The target is an Hpt domain-containing protein from an unclassified Arthrobacter, possibly a single domain of it: MRAVTVPERRRLPLVDRETLDRLQDHLDHPTAVRSFVLEFVQAWDERYLRLSTDIEQCNSVSALDAILSIKTTSTMVGAVRLAQLASGVEDLIRVDEFSAAAELLPRLNSCALETTEELLLGGEAASDEETPG

The starting binder is a nanobody of 118 residues: QVQLQESGGGLVQAGGSLRLSCAASGYIGDIFLIGWYRQAPGKEREFVAAILSSGYPVYADSVKGRFTISRDNAKNTVYLQMNSLKPEDTAVYYCAAFVDGGGTSNYWGQGTQVTVSS

The two are predicted to dock like this:
Amino acid sequence: MRAVTVPERRRLPLVDRETLDRLQDHLDHPTAVRSFVLEFVQAWDERYLRLSTDIEQCNSVSALDAILSIKTTSTMVGAVRLAQLASGVEDLIRVDEFSAAAELLPRLNSCALETTEELLLGGEAASDEETPG
Amino acid sequence: QVQLQESGGGLVQAGGSLRLSCAASGYIGDIFLIGWYRQAPGKEREFVAAILSSGYPVYADSVKGRFTISRDNAKNTVYLQMNSLKPEDTAVYYCAAFVDGGGTSNYWGQGTQVTVSS
Repeated sequence: MRAVTVPERRRLPLVDRETLDRLQDHLDHPTAVRSFVLEFVQAWDERYLRLSTDIEQCNSVSALDAILSIKTTSTMVGAVRLAQLASGVEDLIRVDEFSAAAELLPRLNSCALETTEELLLGGEAASDEETPG
Repeated sequence: QVQLQESGGGLVQAGGSLRLSCAASGYIGDIFLIGWYRQAPGKEREFVAAILSSGYPVYADSVKGRFTISRDNAKNTVYLQMNSLKPEDTAVYYCAAFVDGGGTSNYWGQGTQVTVSS
């Protein structure tokens, strides 16, 4: 019997290729898209440290600014799973639930690290969640 | 993907109690945060309560001490016990879920009306 790949519900990809393609289509300079992606990847550790520090210190205004920056830049590079997690963290910050927000930070960081790996490899189509089936 | 169905709303006198339920169904991703928002006529939607996958509950200041959120993971259901209800609690209550890998936005139920008369 030939192995039949049973269709599974697919999780959202780490990187939405359509988002990156739309950004490329709207820019006259393809290197601008590459620059956004590289900036996102290179800035992640600093953005994460700023967010985690602000949450630890219960600094509502700063924590909100940090998470909105993450959400906005994630959306721009097509990091759709990271943007979704950031929305959850944002909601907790808005109600000053910093202990609960802190519980989500490891999940946020893990998602971001996987996302940056996929962005660097240029492998939006080669994600493990998207293996040929 | 995830479908959310609210129930338990209704009309109640001030000081009374209601219990809302939200049943999640469909293909299950990892729901890392699920809870309740509400919207009164002419007002912006506001956060009410949520519960993390760890079981840690969070509440808006306006409902702390009066509302209790709980989660039955076996039934994929979240409950909101609302005690000491006030007229300002009158709103449509929406269940919302944040699903890791589920979609580009959180999932919402269709809402259940809570009306608190004085």

The site is mostly helical. On the target, hydrophobic Leu85, Leu92 and Leu104 lie among polar and charged residues such as Gln84, Asp91, Glu103 and Arg107. The nanobody meets it with all three CDR loops and part of its framework. Residues are numbered sequentially along each chain, not by an antibody scheme.

Every structure and outcome here is computed, with no binding measurement behind it. Each round mutates the template, meaning the best design so far, and is judged against it.

The first round changes the binder's tyrosine 56 to arginine and asparagine 106 to threonine. Tyr56, in CDR2, rests on the target's Ala100, while Asn106, in CDR3, has no stable contact. Would the pair be a gain or a loss for predicted binding? A large gain, and both mutations enter the template.

Arg56 keeps the Ala100 contact and adds a salt bridge to the target's Glu103, whereas Thr106 still has no steady partner. Pairing opposite charges is the likelier explanation, though neither mutation is tested alone.

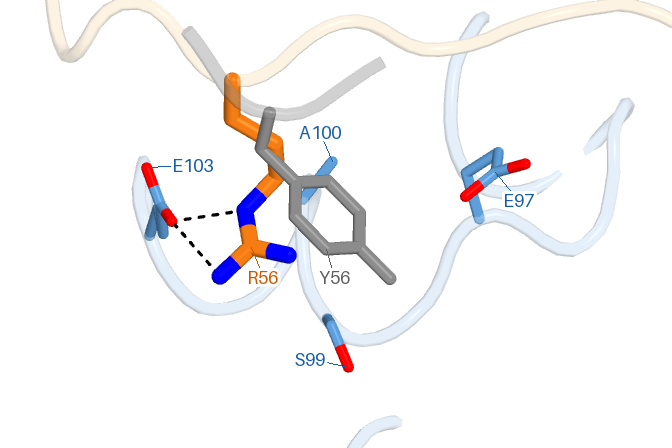
Tyrosine 56 to arginine near the target's Ala100 and Glu103, with the old side chain gray, the new one orange and target residues blue. In every panel, a dashed line is a polar contact in that particular model; the text counts only contacts that most of the models share.

In CDR3, the binder's Asp100 forms salt bridges with the target's Arg81 and Arg107. Does changing aspartate 100 to lysine reduce predicted affinity? Yes, sharply.

The variant has no reliable pose, so its contacts cannot be read. Lysine presumably removes the salt bridges and puts a positive charge beside arginines that repel it. Asp100 stays.

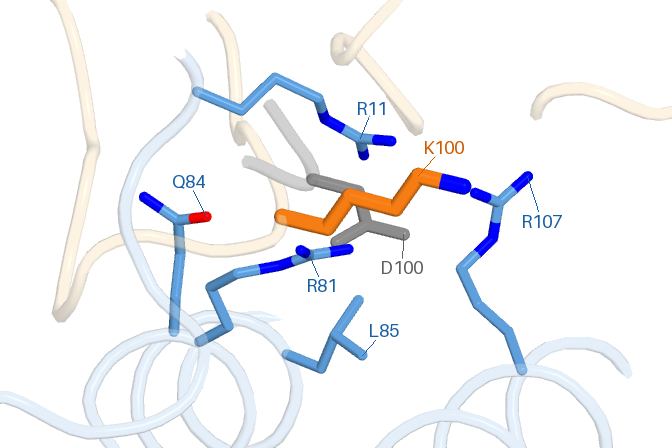
Aspartate 100 to lysine, with the target's Arg11, Arg81 and Arg107.

The binder's Leu52, in CDR2, lies against the target's Ala100, Glu103 and Leu104. If leucine 52 to tyrosine were the only difference from the template, would predicted binding remain the same? No, it would fall a long way.

No convincing complex emerges. A rigid aromatic ring may be too bulky for a position this close to the target helix, and the template keeps leucine.

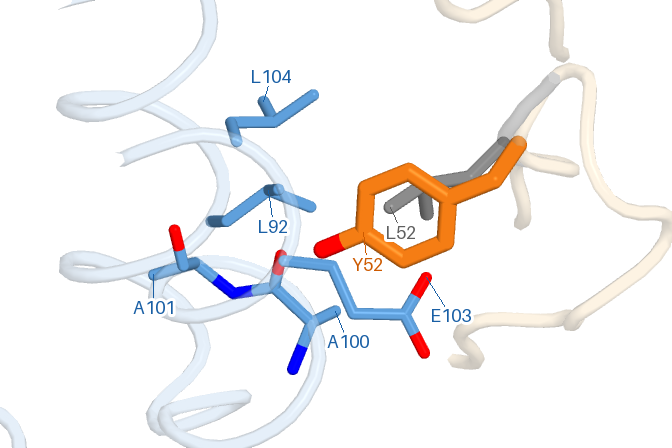
Leucine 52 to tyrosine, with the target's Ala100, Glu103 and Leu104.

Gly29, in the binder's CDR1, makes no lasting contact with the target. Would one expect changing glycine 29 to glutamine to weaken binding? No, comparable binding is predicted.

Gln29 reaches the target's Arg10, but a contact between flexible polar side chains on a loop probably adds little. The mutation is not adopted.

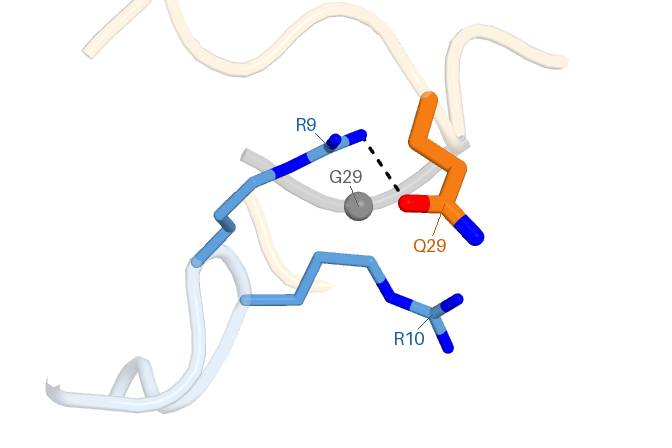
Glycine 29 to glutamine, with the target's Arg9 and Arg10.

The next round combines leucine 52 to glycine with serine 105 to threonine. The binder's Leu52 covers the target's Ala100, Glu103 and Leu104, and Ser105, in CDR3, sits against the target's Gln84. Is this a predicted improvement or a regression? A severe regression, and both are dropped.

The binder cannot be placed with confidence. Glycine leaves no side chain to pack against the helix, which could explain the loss, but the extra methyl group of Thr105 may share the blame.

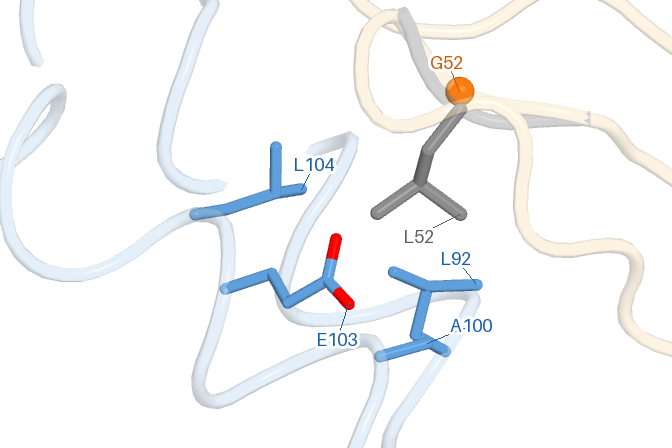
Leucine 52 to glycine, with the target's Ala100, Glu103 and Leu104.

The binder's Phe32, in CDR1, nestles against the target's Leu85, Leu104 and Arg107, and Leu52 also touches that Leu104. Would phenylalanine 32 to glycine, together with leucine 52 to phenylalanine, be a predicted gain or loss? A heavy loss, so neither is kept.

Again the pose is uncertain. One mutation strips a ring from a hydrophobic patch, and the other adds a ring where tyrosine has already fared badly. Either could be enough.

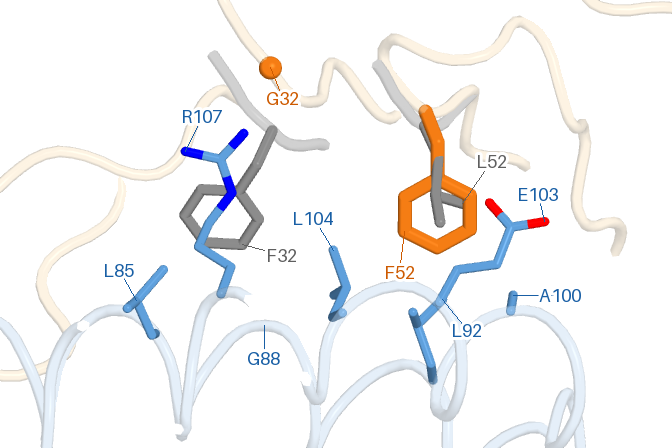
Phenylalanine 32 to glycine and leucine 52 to phenylalanine, with the target's Leu85, Ala100, Leu104 and Arg107.

In the binder's CDR3, Gly102 and Gly103 only graze the target's Leu12. Does changing glycine 102 to tyrosine and glycine 103 to phenylalanine reduce predicted affinity? Yes, it does.

Tyr102 finds no steady partner, and Phe103 merely brushes Leu12. The pose shifts, bringing the binder's Thr104 against the target's Arg81 and letting Thr106 hydrogen bond to the target's Gln84, without a net benefit. The glycines may allow a loop shape that larger residues resist, and both remain.

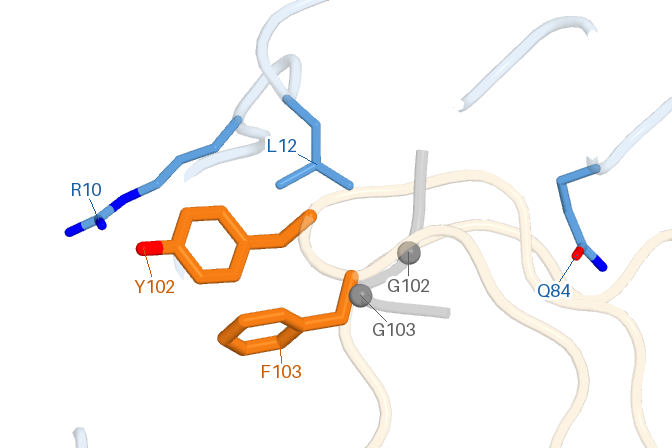
Glycine 102 to tyrosine and glycine 103 to phenylalanine, with the target's Arg10, Leu12 and Gln84.

Back in CDR1, the binder's Phe32 still contacts the target's Leu85, Leu104 and Arg107. With phenylalanine 32 to methionine as the only change, would predicted binding hold steady? No, it would drop steeply.

Methionine is hydrophobic too, yet it yields no dependable pose. The patch seems to need a broad, flat ring that can cover the leucines and lie along the arginine. Phe32 stays.

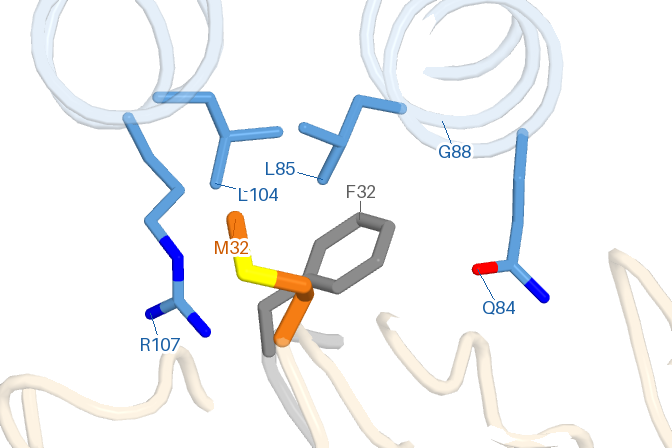
Phenylalanine 32 to methionine, with the target's Leu85, Leu104 and Arg107.

Another round pairs glycine 26 to valine with aspartate 100 to tryptophan. The binder's Gly26, in CDR1, has no regular target contact, while Asp100 pairs with the target's Arg81 and Arg107. Would one anticipate weaker binding than the template's? Yes, far weaker binding is predicted, and the pair is discarded.

The binder finds no clear placement. Tryptophan, like lysine, removes the negative charge facing the arginines, which is a plausible cause. Val26 might also strain CDR1.

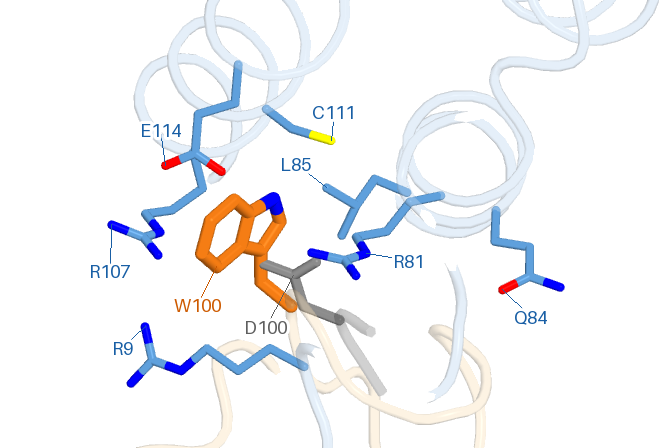
Aspartate 100 to tryptophan, with the target's Arg81, Leu85 and Arg107.

The binder's Ile28, in CDR1, touches the target's Pro7 and Glu8, and Arg56 lies on the target's Ala100 and forms a salt bridge with Glu103. Is isoleucine 28 to leucine with arginine 56 to phenylalanine an improvement or a regression in predicted binding? A major regression, leaving the template unchanged.

There is no trustworthy pose to inspect. Phenylalanine cannot pair with Glu103, which fits the earlier gain when arginine replaced another aromatic residue here. The effect of Leu28 cannot be separated out.

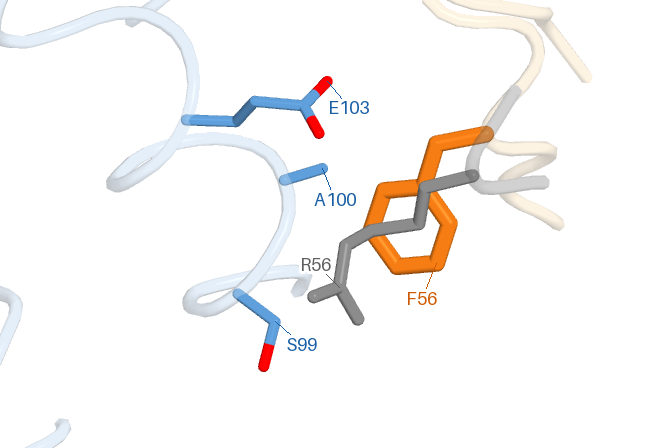
Arginine 56 to phenylalanine, with the target's Ser99, Ala100 and Glu103.

In CDR1, the binder's Leu33 leans on the target's Leu92. Would leucine 33 to phenylalanine be a gain or a loss for predicted binding? A loss.

Phe33 trades Leu92 for the target's Gly88 and Leu104. The binder's Asp30 and Ile31 gain backbone hydrogen bonds to the target's Arg107, and Phe32 reaches the target's Val89. These added contacts do not explain the decline. Leu33 is retained.

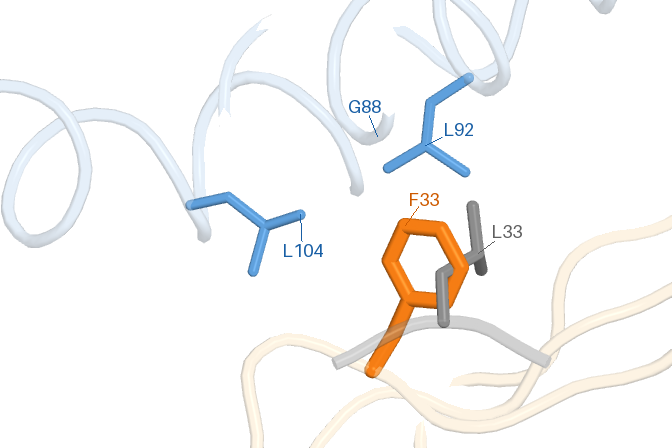
Leucine 33 to phenylalanine, with the target's Gly88, Leu92 and Leu104.

The binder's Thr104, in CDR3, makes a backbone hydrogen bond with the target's Gln84. Does changing threonine 104 to isoleucine reduce predicted affinity? No, it raises it greatly, and Ile104 joins the template.

The residue now packs against the target's Leu85, Arg107 and Cys111. Isoleucine keeps threonine's branched shape but swaps the hydroxyl for an ethyl group. That probably suits a modest hydrophobic hollow lined partly by the arginine's carbon chain.

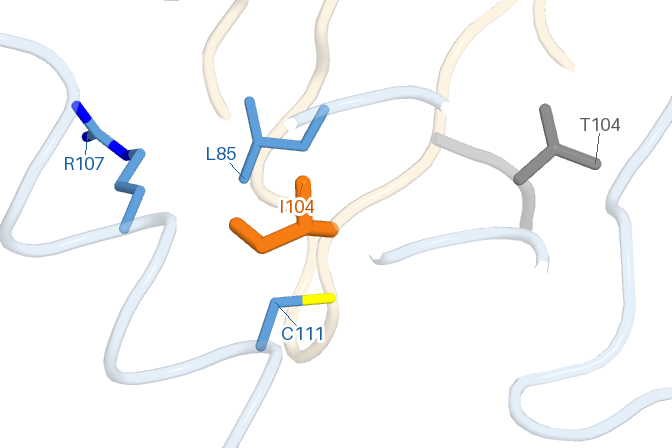
Threonine 104 to isoleucine, with the target's Leu85, Arg107 and Cys111.

In this template, the binder's Leu52 contacts the target's Ala100 and Glu103. If leucine 52 to threonine were the only difference, would predicted binding remain the same? No, it would increase, and Thr52 is carried forward.

Threonine keeps both contacts and adds a hydrogen bond to Glu103. Given the results with tyrosine, phenylalanine and glycine, the position seems to suit a compact side chain that still packs, ideally with a hydroxyl within reach of the glutamate.

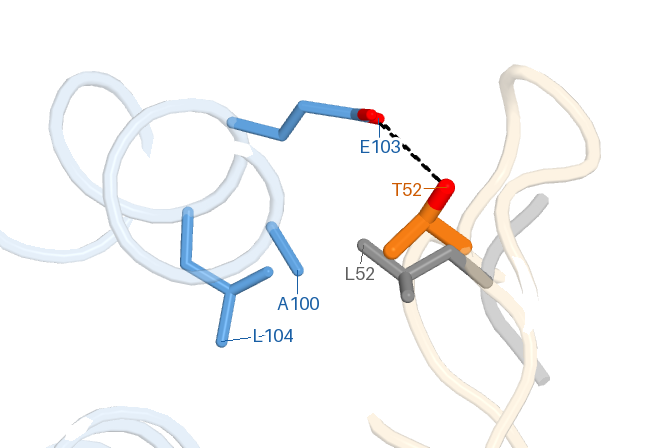
Leucine 52 to threonine, with the target's Ala100, Glu103 and Leu104.

The binder's Ile104 now rests against the target's Arg107 and Cys111. Would one expect changing isoleucine 104 to tryptophan to weaken binding? Yes, much weaker binding is predicted.

The modelled complex loses any well-defined pose. A space that accommodates isoleucine is probably too small for an indole ring, so Ile104 stays.

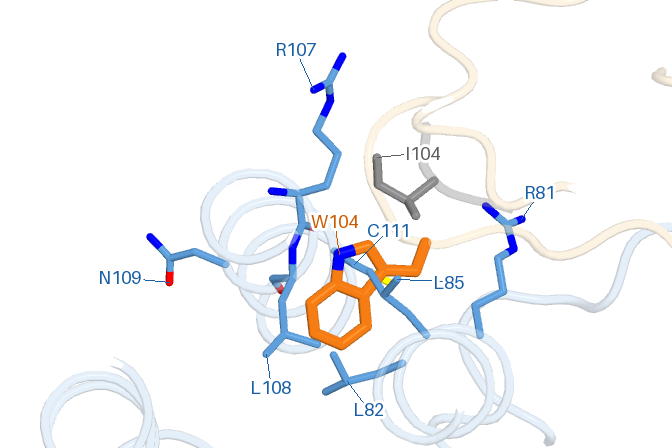
Isoleucine 104 to tryptophan, with the target's Leu85, Arg107 and Cys111.

In CDR2, the binder's Ser54 hydrogen bonds to the target's Glu103, and in CDR3, Thr106 now touches the target's Gln84. Is serine 54 to proline with threonine 106 to isoleucine a predicted improvement or a regression? A large regression, and neither is adopted.

Pro54 still touches Glu103 but cannot donate a hydrogen bond, and the binder's Arg56 loses a contact with the target's Ser99. Ile106 packs against the target's Gln84 and Leu85. Disturbing CDR2 is a plausible cause, although the two mutations are not separated.

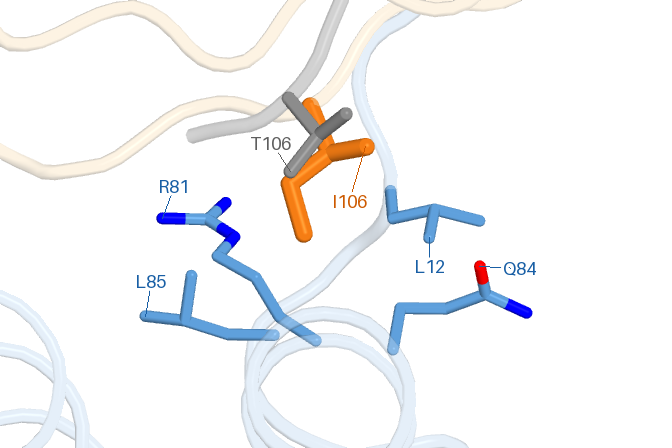
Threonine 106 to isoleucine, with the target's Arg81, Gln84 and Leu85.

The best design overall carries leucine 52 to threonine, tyrosine 56 to arginine, threonine 104 to isoleucine and asparagine 106 to threonine. It is predicted to bind far better than the start, with a confidently modelled interface.

Its sequence is: QVQLQESGGGLVQAGGSLRLSCAASGYIGDIFLIGWYRQAPGKEREFVAAITSSGRPVYADSVKGRFTISRDNAKNTVYLQMNSLKPEDTAVYYCAAFVDGGGISTYWGQGTQVTVSS

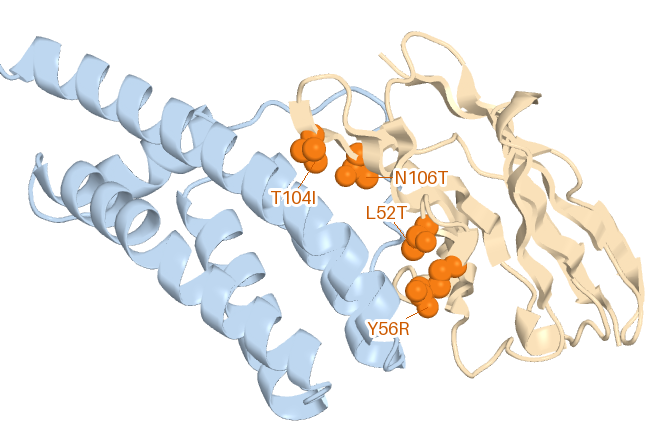
The final complex, with the target pale blue, the binder pale orange and the side chains that differ from the start as orange spheres.

The predictions favor a binder that matches the target's charges. The target's Glu103 is best met by hydrogen bond donors and a positive charge, here Thr52, Ser54 and Arg56. Its Arg107 wants acidic partners, here Asp100 and Asp30, though only Asp100 is tested.

They also favor hydrophobic side chains of the proper size and shape: the binder's Phe32 against the target's Leu85, Leu104 and Arg107, and the binder's Ile104 against the target's Arg107 and Cys111. Untested framework contacts complete the modelled interface, including Tyr37 and Phe47 on the target's Asp91, and Trp108 on its Pro7 and Arg9.

The things to avoid in the binder, on these predictions, are losing the acid at 100 or the ring at 32, putting aromatic bulk at 33, 52 or 104, and replacing the glycines at 102 and 103 together with large rings. Glycine at 52, proline at 54 and phenylalanine at 56 also look unpromising, though each is seen only alongside another mutation.